The target is a PqqD family protein from Thomasclavelia: MKIKPGFIIRKLADNYVVVPVNNQNEFQGMIQLNQTGAFIWQQLEAGKNEDEILSLMLEKYEISLEKAKEDITLFIEKLRKDNLIDE

The starting binder is a nanobody (VHH): QVQLQESGGGLVQAGGSLRLSCAASGRTSSISIMGWFRQAPGTEREFVAAISWSGGSAYYADSVKGRFTISIDKAKNTVYLQMNSLKPEDTAVYYCAANEDYPVPYITDYWGQGTQVTVSS

The predicted pose of the binder on its target:
């Protein structure tokens, strides 16, 4: 699975914003992400699967397995609902 | 809930300037990011600029970078778009957008009704 093309992610103060670029996709709006959400987004842009993202999160953050799995699952389900992922 | 109302649109000659305002009302304490989008006839809405509600950090689409400035007056719950060196291709309806601070990924919740900007050659 992979994020659909045509997005830019940028840090704005304490958060991240994802915006569409130059009408390269049909999404209209902004996506606000926290630090871990931005990390998950970037791994999905690189084409990582859920298990790969989980391993990377556990290496990068002091986070429990259960919390990391829950965060990844909820994040991906939200993106699927909003048609932001190519399967 | 948050309500957004744009103003300041109008007709301006190429090379001119215009300042758009977007007043936020309602539960504004939850706003974390504000932005501007625009839509020309026959096109999809495109991103213009975004700013953190804290006012310290902003991002611009390449097509407007160096010409447009987004800013915030938190005391008035208002975001501005200063548009300089306007071109005919800037002609569009400009929409204000706001995102709340939320613990999961959050897609734009609130949109204004839009304000027309027309740039004549």
């Amino acid at each position: 699975m992979k994020i659909k093309p045509g997005f830019i992610i940028r840090k704005l103060a304490d958060n991240y914003v994802v915006v569409p670029v130059n009408n390269q996709n049909e999404f209209q709006g902004m996506i606000q992400l926290n630090q871990t959400g931005a990390f998950i987004w970037q791994q999905l842009e690189a084409g990582k699967n859920e298990d790969e993202i989980l391993s990377l999160m556990l290496e990068k953050y002091e986070i429990s397995l259960e919390k990391a799995k829950e965060d990844i699952t909820l994040f991906i389900e939200k993106l699927r609902k909003d048609n932001l992922i190519d399967e | 809930q948050v309500q957004l109302q744009e103003s300041g649109g109008g007709l301006v000659q190429a090379g001119g300037s215009l300042r758009l305002s977007c007043a936020a009302s309602g539960r504004t304490s939850s706003i974390s990011i504000m932005g501007w989008f625009r839509q020309a006839p026959g096109t999809e809405r495109e991103f213009v600029a975004a700013i953190s509600w804290s006012g310290g950090s902003a991002y611009y689409a390449d097509s407007v970078k160096g010409r447009f400035t987004i800013s915030i007056d938190k005391a008035k719950n208002t975001v501005y778009l200063q548009m300089n060196s306007l071109k005919p291709e800037d002609t569009a309806v400009y929409y204000c957008a706001a995102n709340e601070d939320y613990p999961v990924p959050y897609i734009t919740d609130y949109w204004g009704q839009g304000t027309q900007v027309t740039v004549s050659s």

Numbering is sequential along each chain and follows no antibody scheme. The site takes in target strands carrying Leu12, Val17, Val19 and Gln32, a loop through Met30, and a helix bearing Phe75, Lys78, Leu79 and Asp82. All structures and binding effects are computed, and none is measured. Every replacement is made in the binder.

The first variant is Ser52→Phe in CDR2, where serine rests against target Leu12. Judged against the starting design, predicted binding is greatly diminished. No reliable pose emerges, perhaps because the ring needs more room than this spot offers.

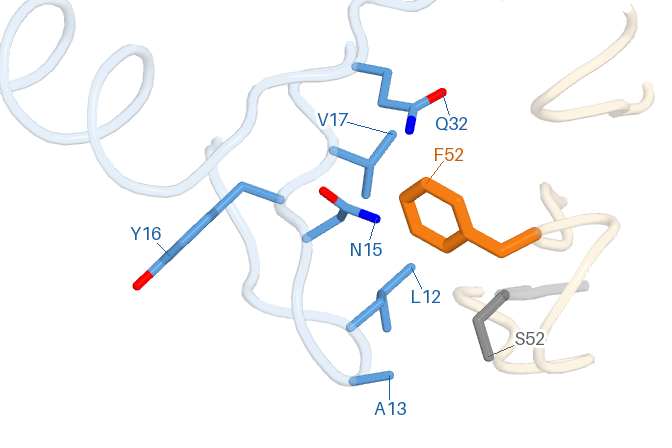
Ser52→Phe, with the old side chain gray, the new one orange, and target residues including Leu12, Ala13 and Val17 blue. Each close-up shows one of several predicted models, with close polar atoms joined by dashes; the discussion ignores those that don't recur across predictions.

Ser32→His changes a CDR1 residue that hydrogen-bonds to target Gln32. The modelled hold on the target is looser. Histidine only grazes target Asn15 and Gln32, so it seems to give up a polar contact without supplying another.

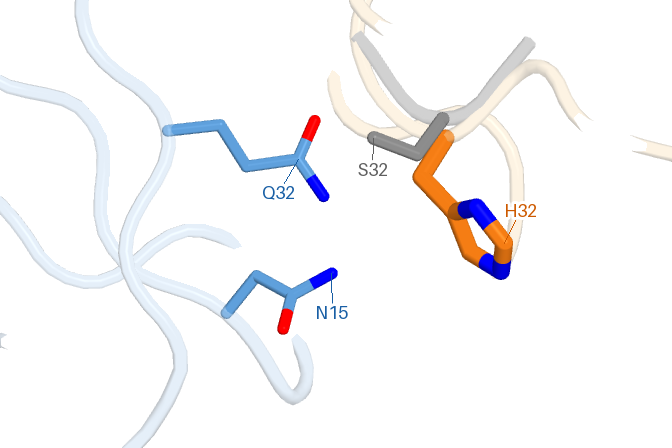
Ser32→His beside target Asn15 and Gln32.

Tyr59→Gly removes a CDR2 ring that lies against target Ile8, Arg10 and Val19. Computed binding is much weaker. The complex has no dependable pose, plausibly because glycine leaves this patch uncovered and makes the backbone more flexible.

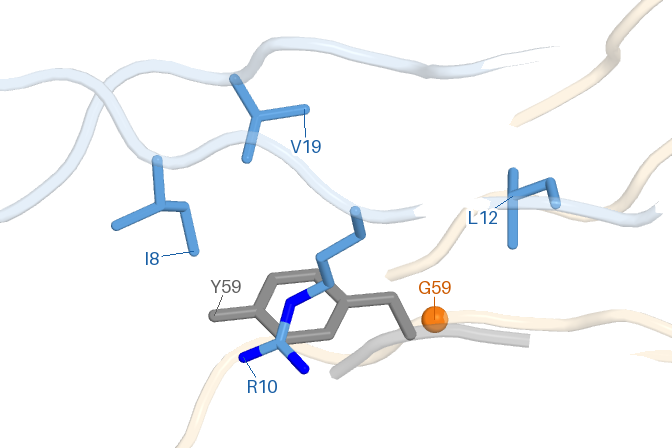
Tyr59→Gly with target Ile8, Arg10, Leu12 and Val19.

Ser52→Lys comes with Asp101→Glu in CDR3. The serine touches target Leu12, and the aspartate hydrogen-bonds to target Gln32. Per the model, the pair probably lowers affinity. Lys52 meets target Leu12 and Ala13 and forms a salt bridge with Asp14, while Glu101 hardly reaches Gln32. The lost hydrogen bond or the bulk at position 52 may outweigh the new charge pair.

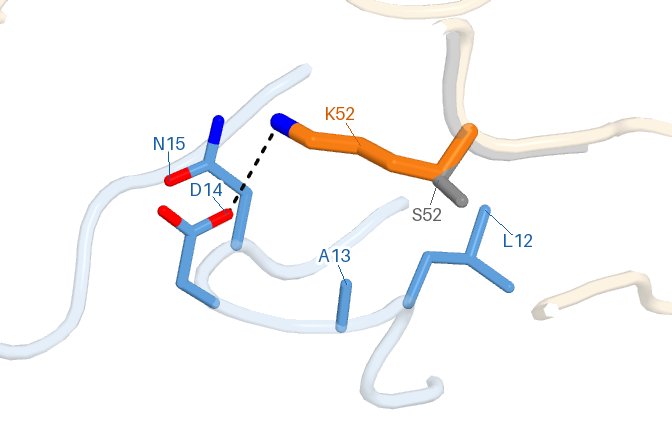
Ser52→Lys near target Leu12, Ala13, Asp14 and Asn15.

Ser32→Asp is paired with Pro103→Gly in CDR3. The serine bonds to target Gln32, and the proline skims target Asn34. For this variant, predicted binding strength grows. Asp32 hydrogen-bonds to target Asn15 and, through its backbone, to Gln32, while Gly103 brushes target Phe75. Binder Ser30 gains a backbone bond to target Gln32, and binder Ile33 gains contact with target Asn15 and Tyr16. A better seated CDR1 or a freer CDR3 could be responsible. Both replacements are carried forward.

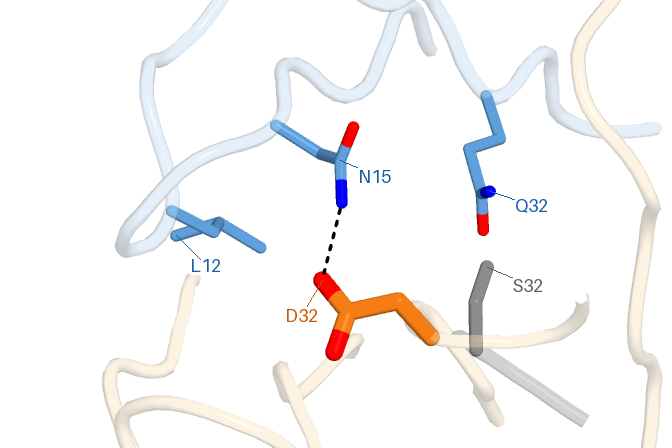
Ser32→Asp with target Leu12, Asn15 and Gln32.

Gly35→Tyr in CDR1 and Ser57→Trp in CDR2 replace a glycine that grazes target Met30 and a serine that touches target Leu12. With both in place, predicted binding goes down sharply. No trustworthy pose is found. Crowding is likely, though it cannot be assigned to either ring alone.

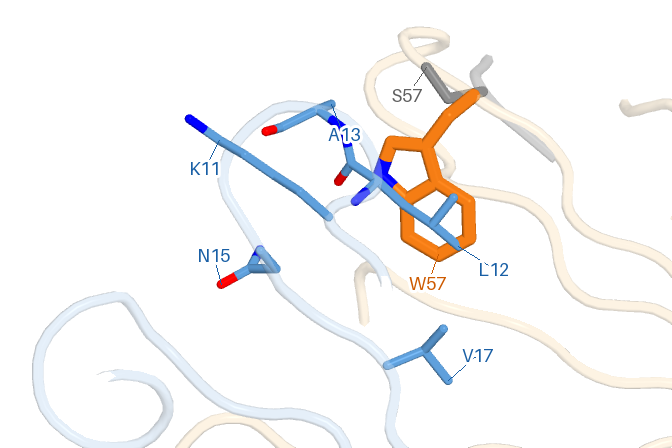
Ser57→Trp, laid onto the earlier design's pose, near target Lys11, Leu12 and Ala13.

Asp32→Thr and Gly103→Arg replace the aspartate bonded to target Asn15 and Gln32 and the glycine near target Phe75. Against the best design so far, they confer greatly diminished binding in the model. Thr32 bonds to target Gln32 but not Asn15, and the contacts recently gained by binder Ser30 and Ile33 disappear. Arg103 forms a salt bridge with target Asp71 but also sits near target Lys67. Charge repulsion and the altered CDR1 seating may both contribute.

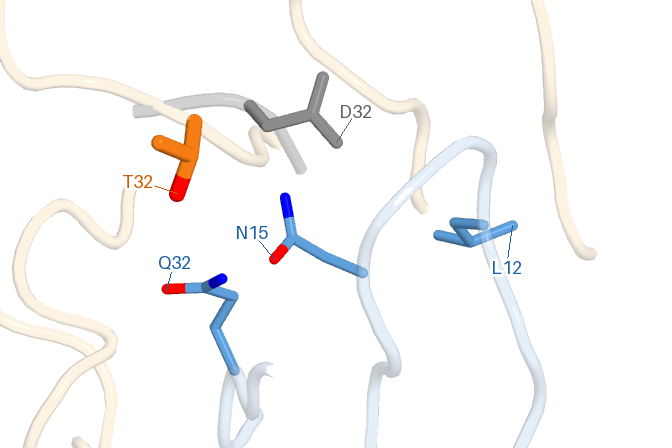
Asp32→Thr beside target Leu12, Asn15 and Gln32.

Ala97→Trp enlarges a residue at the base of CDR3 that lightly touches target Met30. The predicted hold is far looser. The model settles on no clear pose, which suggests too little room for an indole beside that methionine.

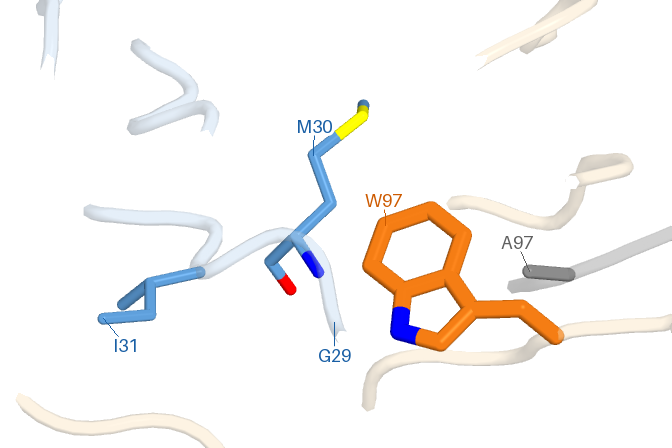
Ala97→Trp with target Gly29, Met30 and Ile31.

Ala50→Ser adds a hydroxyl to a CDR2 residue just within reach of target Leu12, Val17 and Met30. Binding computes as much weaker. Serine keeps those faint contacts. Elsewhere, binder Ser30 loses its bond to target Gln32 and binder Tyr102 its packing against target Asp82, while binder Ile107 and Thr108 gain contacts. These shifts do not readily explain so large a drop, but burying a hydroxyl among nonpolar groups may be costly.

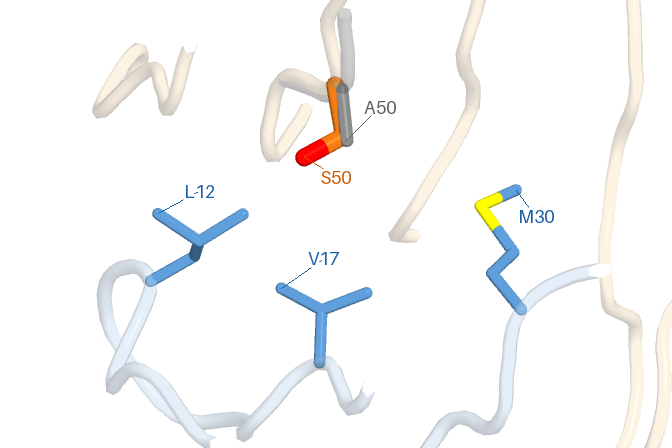
Ala50→Ser near target Leu12, Val17 and Met30.

Ile33→Ser changes a CDR1 residue that nestles among target Leu12, Asn15, Tyr16, Val17 and Met30, with its backbone bonded to Gln32. According to the model, affinity probably falls steeply. No reliable pose remains. A small polar side chain presumably cannot fill the largely hydrophobic space that isoleucine occupies.

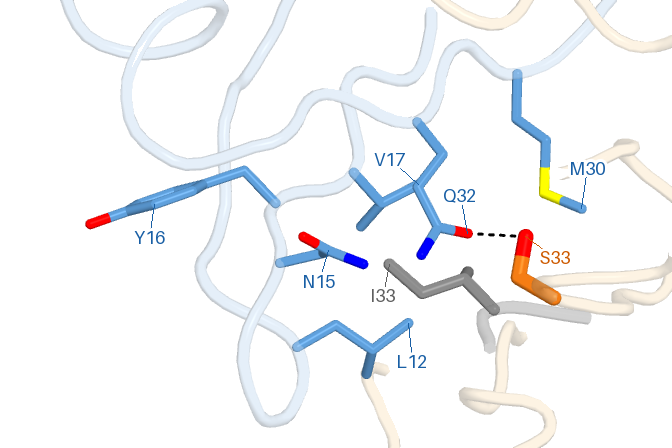
Ile33→Ser with target Leu12, Asn15, Tyr16, Val17, Met30 and Gln32.

Gly35→Arg puts a long, charged side chain where glycine scarcely meets target Met30. Predicted binding strength shrinks greatly. The pose is uncertain, and both bulk and charge are plausible liabilities beside this nonpolar surface.

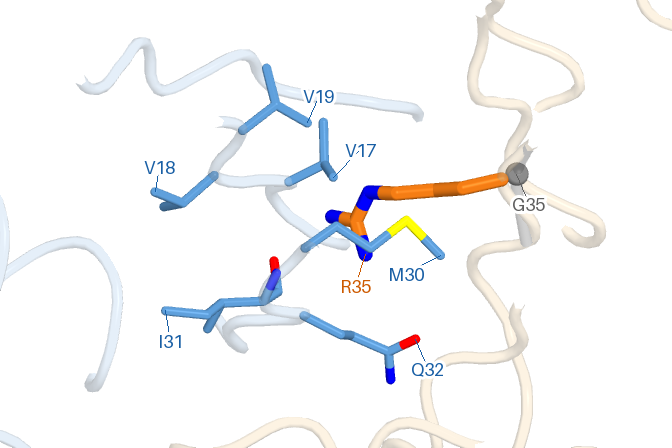
Gly35→Arg, laid onto the earlier design's pose, near target Val17, Val19 and Met30.

Val104→Gln alters a CDR3 residue with no lasting target contact. With this replacement, modelled binding goes up. The backbones of binder Gln104 and Tyr106 now hydrogen-bond to target Lys78, and binder Asp101 bonds to target Asn34, although binder Ile33 loses touch with target Tyr16. Since glutamine's new bond uses its backbone, the benefit may come from how the loop sits. Gln104 joins Asp32 and Gly103 in the best design so far.

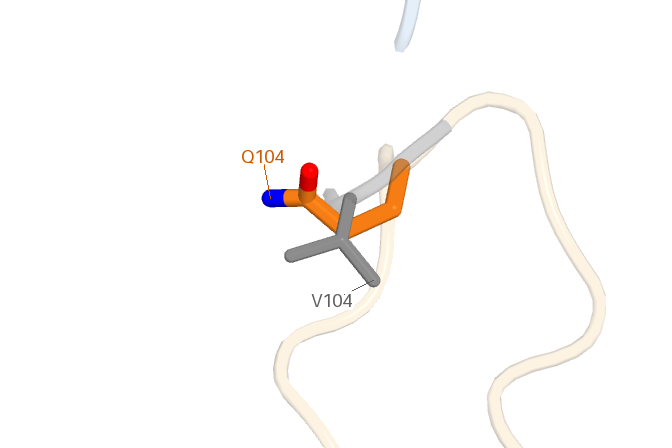
Val104→Gln, with no target residue close enough to draw.

Tyr102→Ser removes a CDR3 ring that, in the current design, lies among target Ile31, Leu33, Phe75, Lys78, Leu79 and Asp82. The tyrosine also hydrogen-bonds to target Asp82 and to the backbones of Gln32, Lys78 and Leu79. The computed hold is much looser. Serine makes no steady contact and the pose shifts, suggesting that the ring anchors this design between the target's strand and helix.

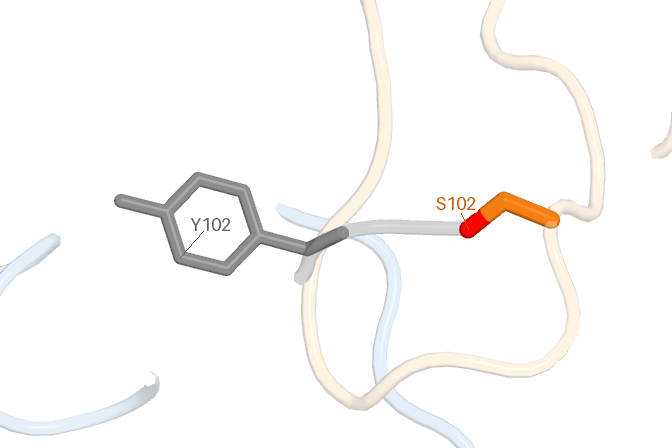
Tyr102→Ser, with the old binder laid onto the new pose and no target residue close enough to draw.

Tyr59→Ala trims the ring that now rests on target Arg10 and Val19. The calculation gives far weaker binding. Alanine still touches Arg10 but misses Val19, and binder Tyr106 loses its bond to target Lys78. As glycine also fares badly here, the ring's reach across the strand appears to matter.

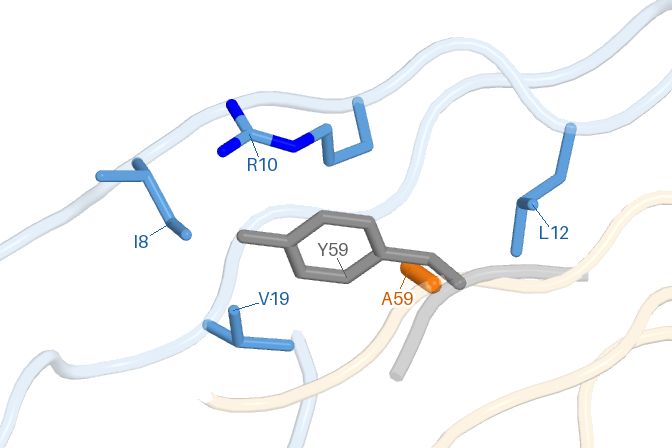
Tyr59→Ala beside target Ile8, Arg10, Leu12 and Val19.

Ser30→Asp adds a charge to a CDR1 residue whose backbone bonds to target Gln32. Per the model, it probably lowers affinity a great deal. Asp30 has no steady contact, and binder Asp32 and Ile33 also lose their backbone bonds to target Gln32, though the Asp32 side chain now bonds there. Repulsion between the two nearby aspartates may rearrange the loop.

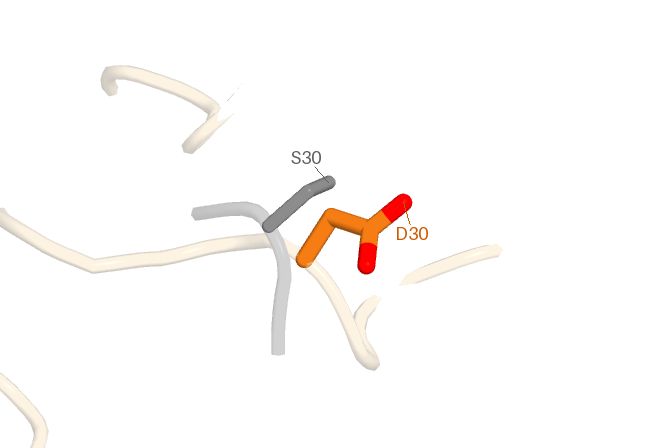
Ser30→Asp, with the old binder laid onto the new pose and no target residue near enough to show.

Asp109→Lys reverses the charge of a CDR3 residue that makes no steady contact with the target. For this variant, expected binding strength grows. Lysine makes no steady contact either. However, binder Glu100 gains a salt bridge and binder Gly103 a backbone bond, both with target Lys78, and framework Glu46 meets target Asn22. Some contacts with target Asn15 and Gln28 are lost. The effect looks indirect, perhaps through loop shape or overall charge. Lys109 is carried forward.

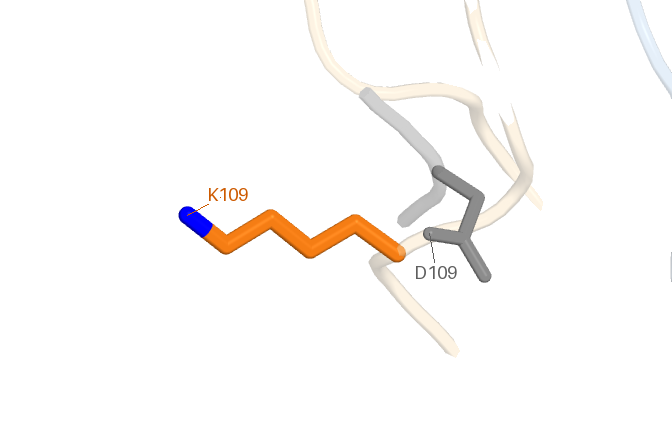
Asp109→Lys, with no target residue within drawing distance.

Asp32→Leu comes with Pro105→Asp in CDR3. The old aspartate bonds to target Asn15 and Gln32, while the proline sits against target Phe75, Lys78 and Leu79, its backbone bonded to Lys78. With both replacements, predicted binding goes down. Leu32 leans on target Gln32 without a hydrogen bond, Asp105 has no lasting contact, and binder Glu100 loses its salt bridge. Either the lost CDR1 bonds or the lost packing on the helix could account for this.

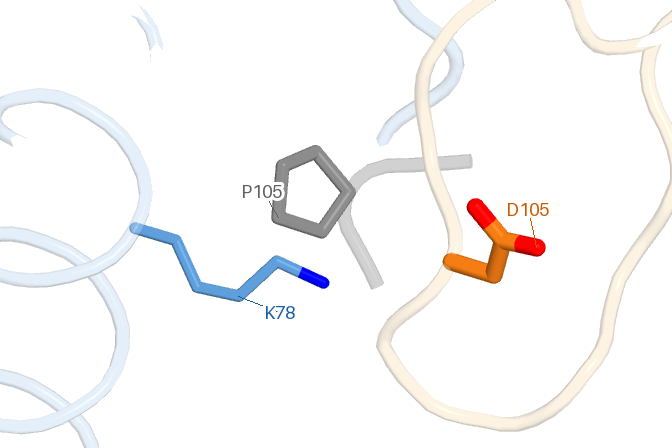
Pro105→Asp near target Lys78, with the old binder laid onto the new pose.

Gly35→Phe places a ring where glycine only brushes target Met30. Judged against the best design so far, modelled binding is diminished. Phenylalanine does pack against Met30, but framework Arg45 and Glu46 lose their packing with target Gln28 and Asn22. Even a nonpolar ring may wedge the two surfaces apart.

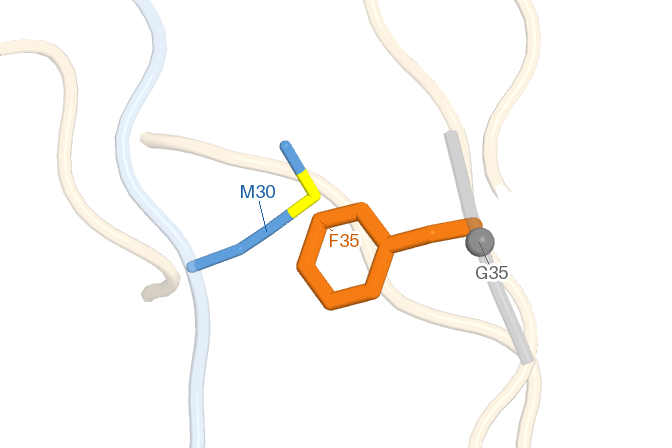
Gly35→Phe beside target Met30.

Ile33→Ser is tried in the current background, where isoleucine contacts target Leu12, Val17, Met30 and Gln32. The predicted hold is far looser. Again there is no dependable pose, so the intervening CDR3 replacements apparently cannot make up for this hydrophobic contact.

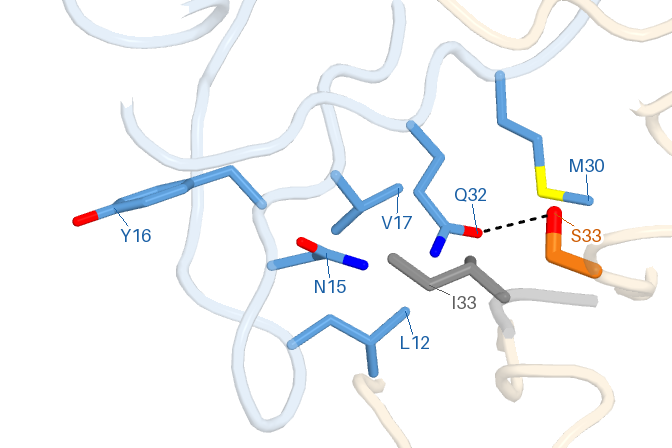
Ile33→Ser among target residues including Leu12, Val17, Met30 and Gln32.

The best design overall carries Ser32→Asp, Pro103→Gly, Val104→Gln and Asp109→Lys. It is predicted to bind far better than the start, and its interface is modelled with confidence.

Its sequence is: QVQLQESGGGLVQAGGSLRLSCAASGRTSSIDIMGWFRQAPGTEREFVAAISWSGGSAYYADSVKGRFTISIDKAKNTVYLQMNSLKPEDTAVYYCAANEDYGQPYITKYWGQGTQVTVSS

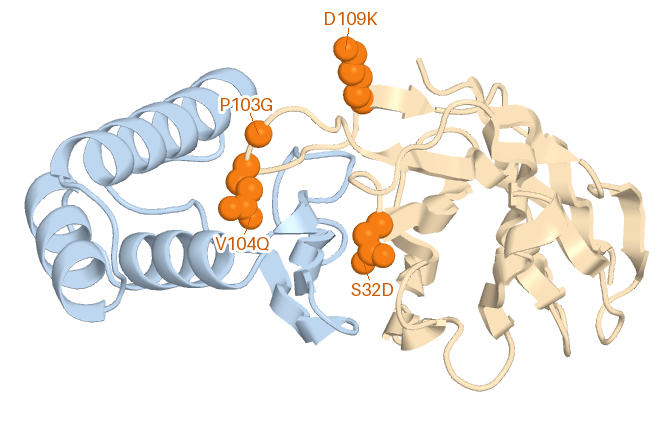
The whole final complex, with the target pale blue, the binder pale orange and the side chains that differ from the start as orange spheres.

The predictions favor a binder that covers the target's nonpolar strand surface, with a hydrophobic Ile33 against target Leu12, Val17 and Met30 and an aromatic Tyr59 across target Arg10 and Val19. Around these they favor small binder residues: Gly35, Ala50, Ser52 and Ala97. In CDR1, the preferred arrangement has Ser30, Asp32 and Ile33 offering backbone bonds to target Gln32, with Asp32 also bonding to target Asn15, although the aspartate's benefit is never separated from that of Gly103.

CDR3 is favored when it covers the target helix and engages Lys78. Binder Tyr102 fills that role in an intermediate design. In the final model, binder Gln104 and Pro105 lie against target Phe75, binder Glu100 pairs with target Lys78, and the backbones of binder Tyr106 and Thr108 bond to those of target Gln32 and Met30. Lysine is preferred to aspartate at binder position 109 despite making no steady contact.

The predictions argue against bulk at binder positions 35, 52 and 97, a hydroxyl at 50, a negative charge at 30, and trimming Ile33, Tyr59 or Tyr102. They also caution against trusting a new salt bridge or packing contact when established contacts are lost along with it.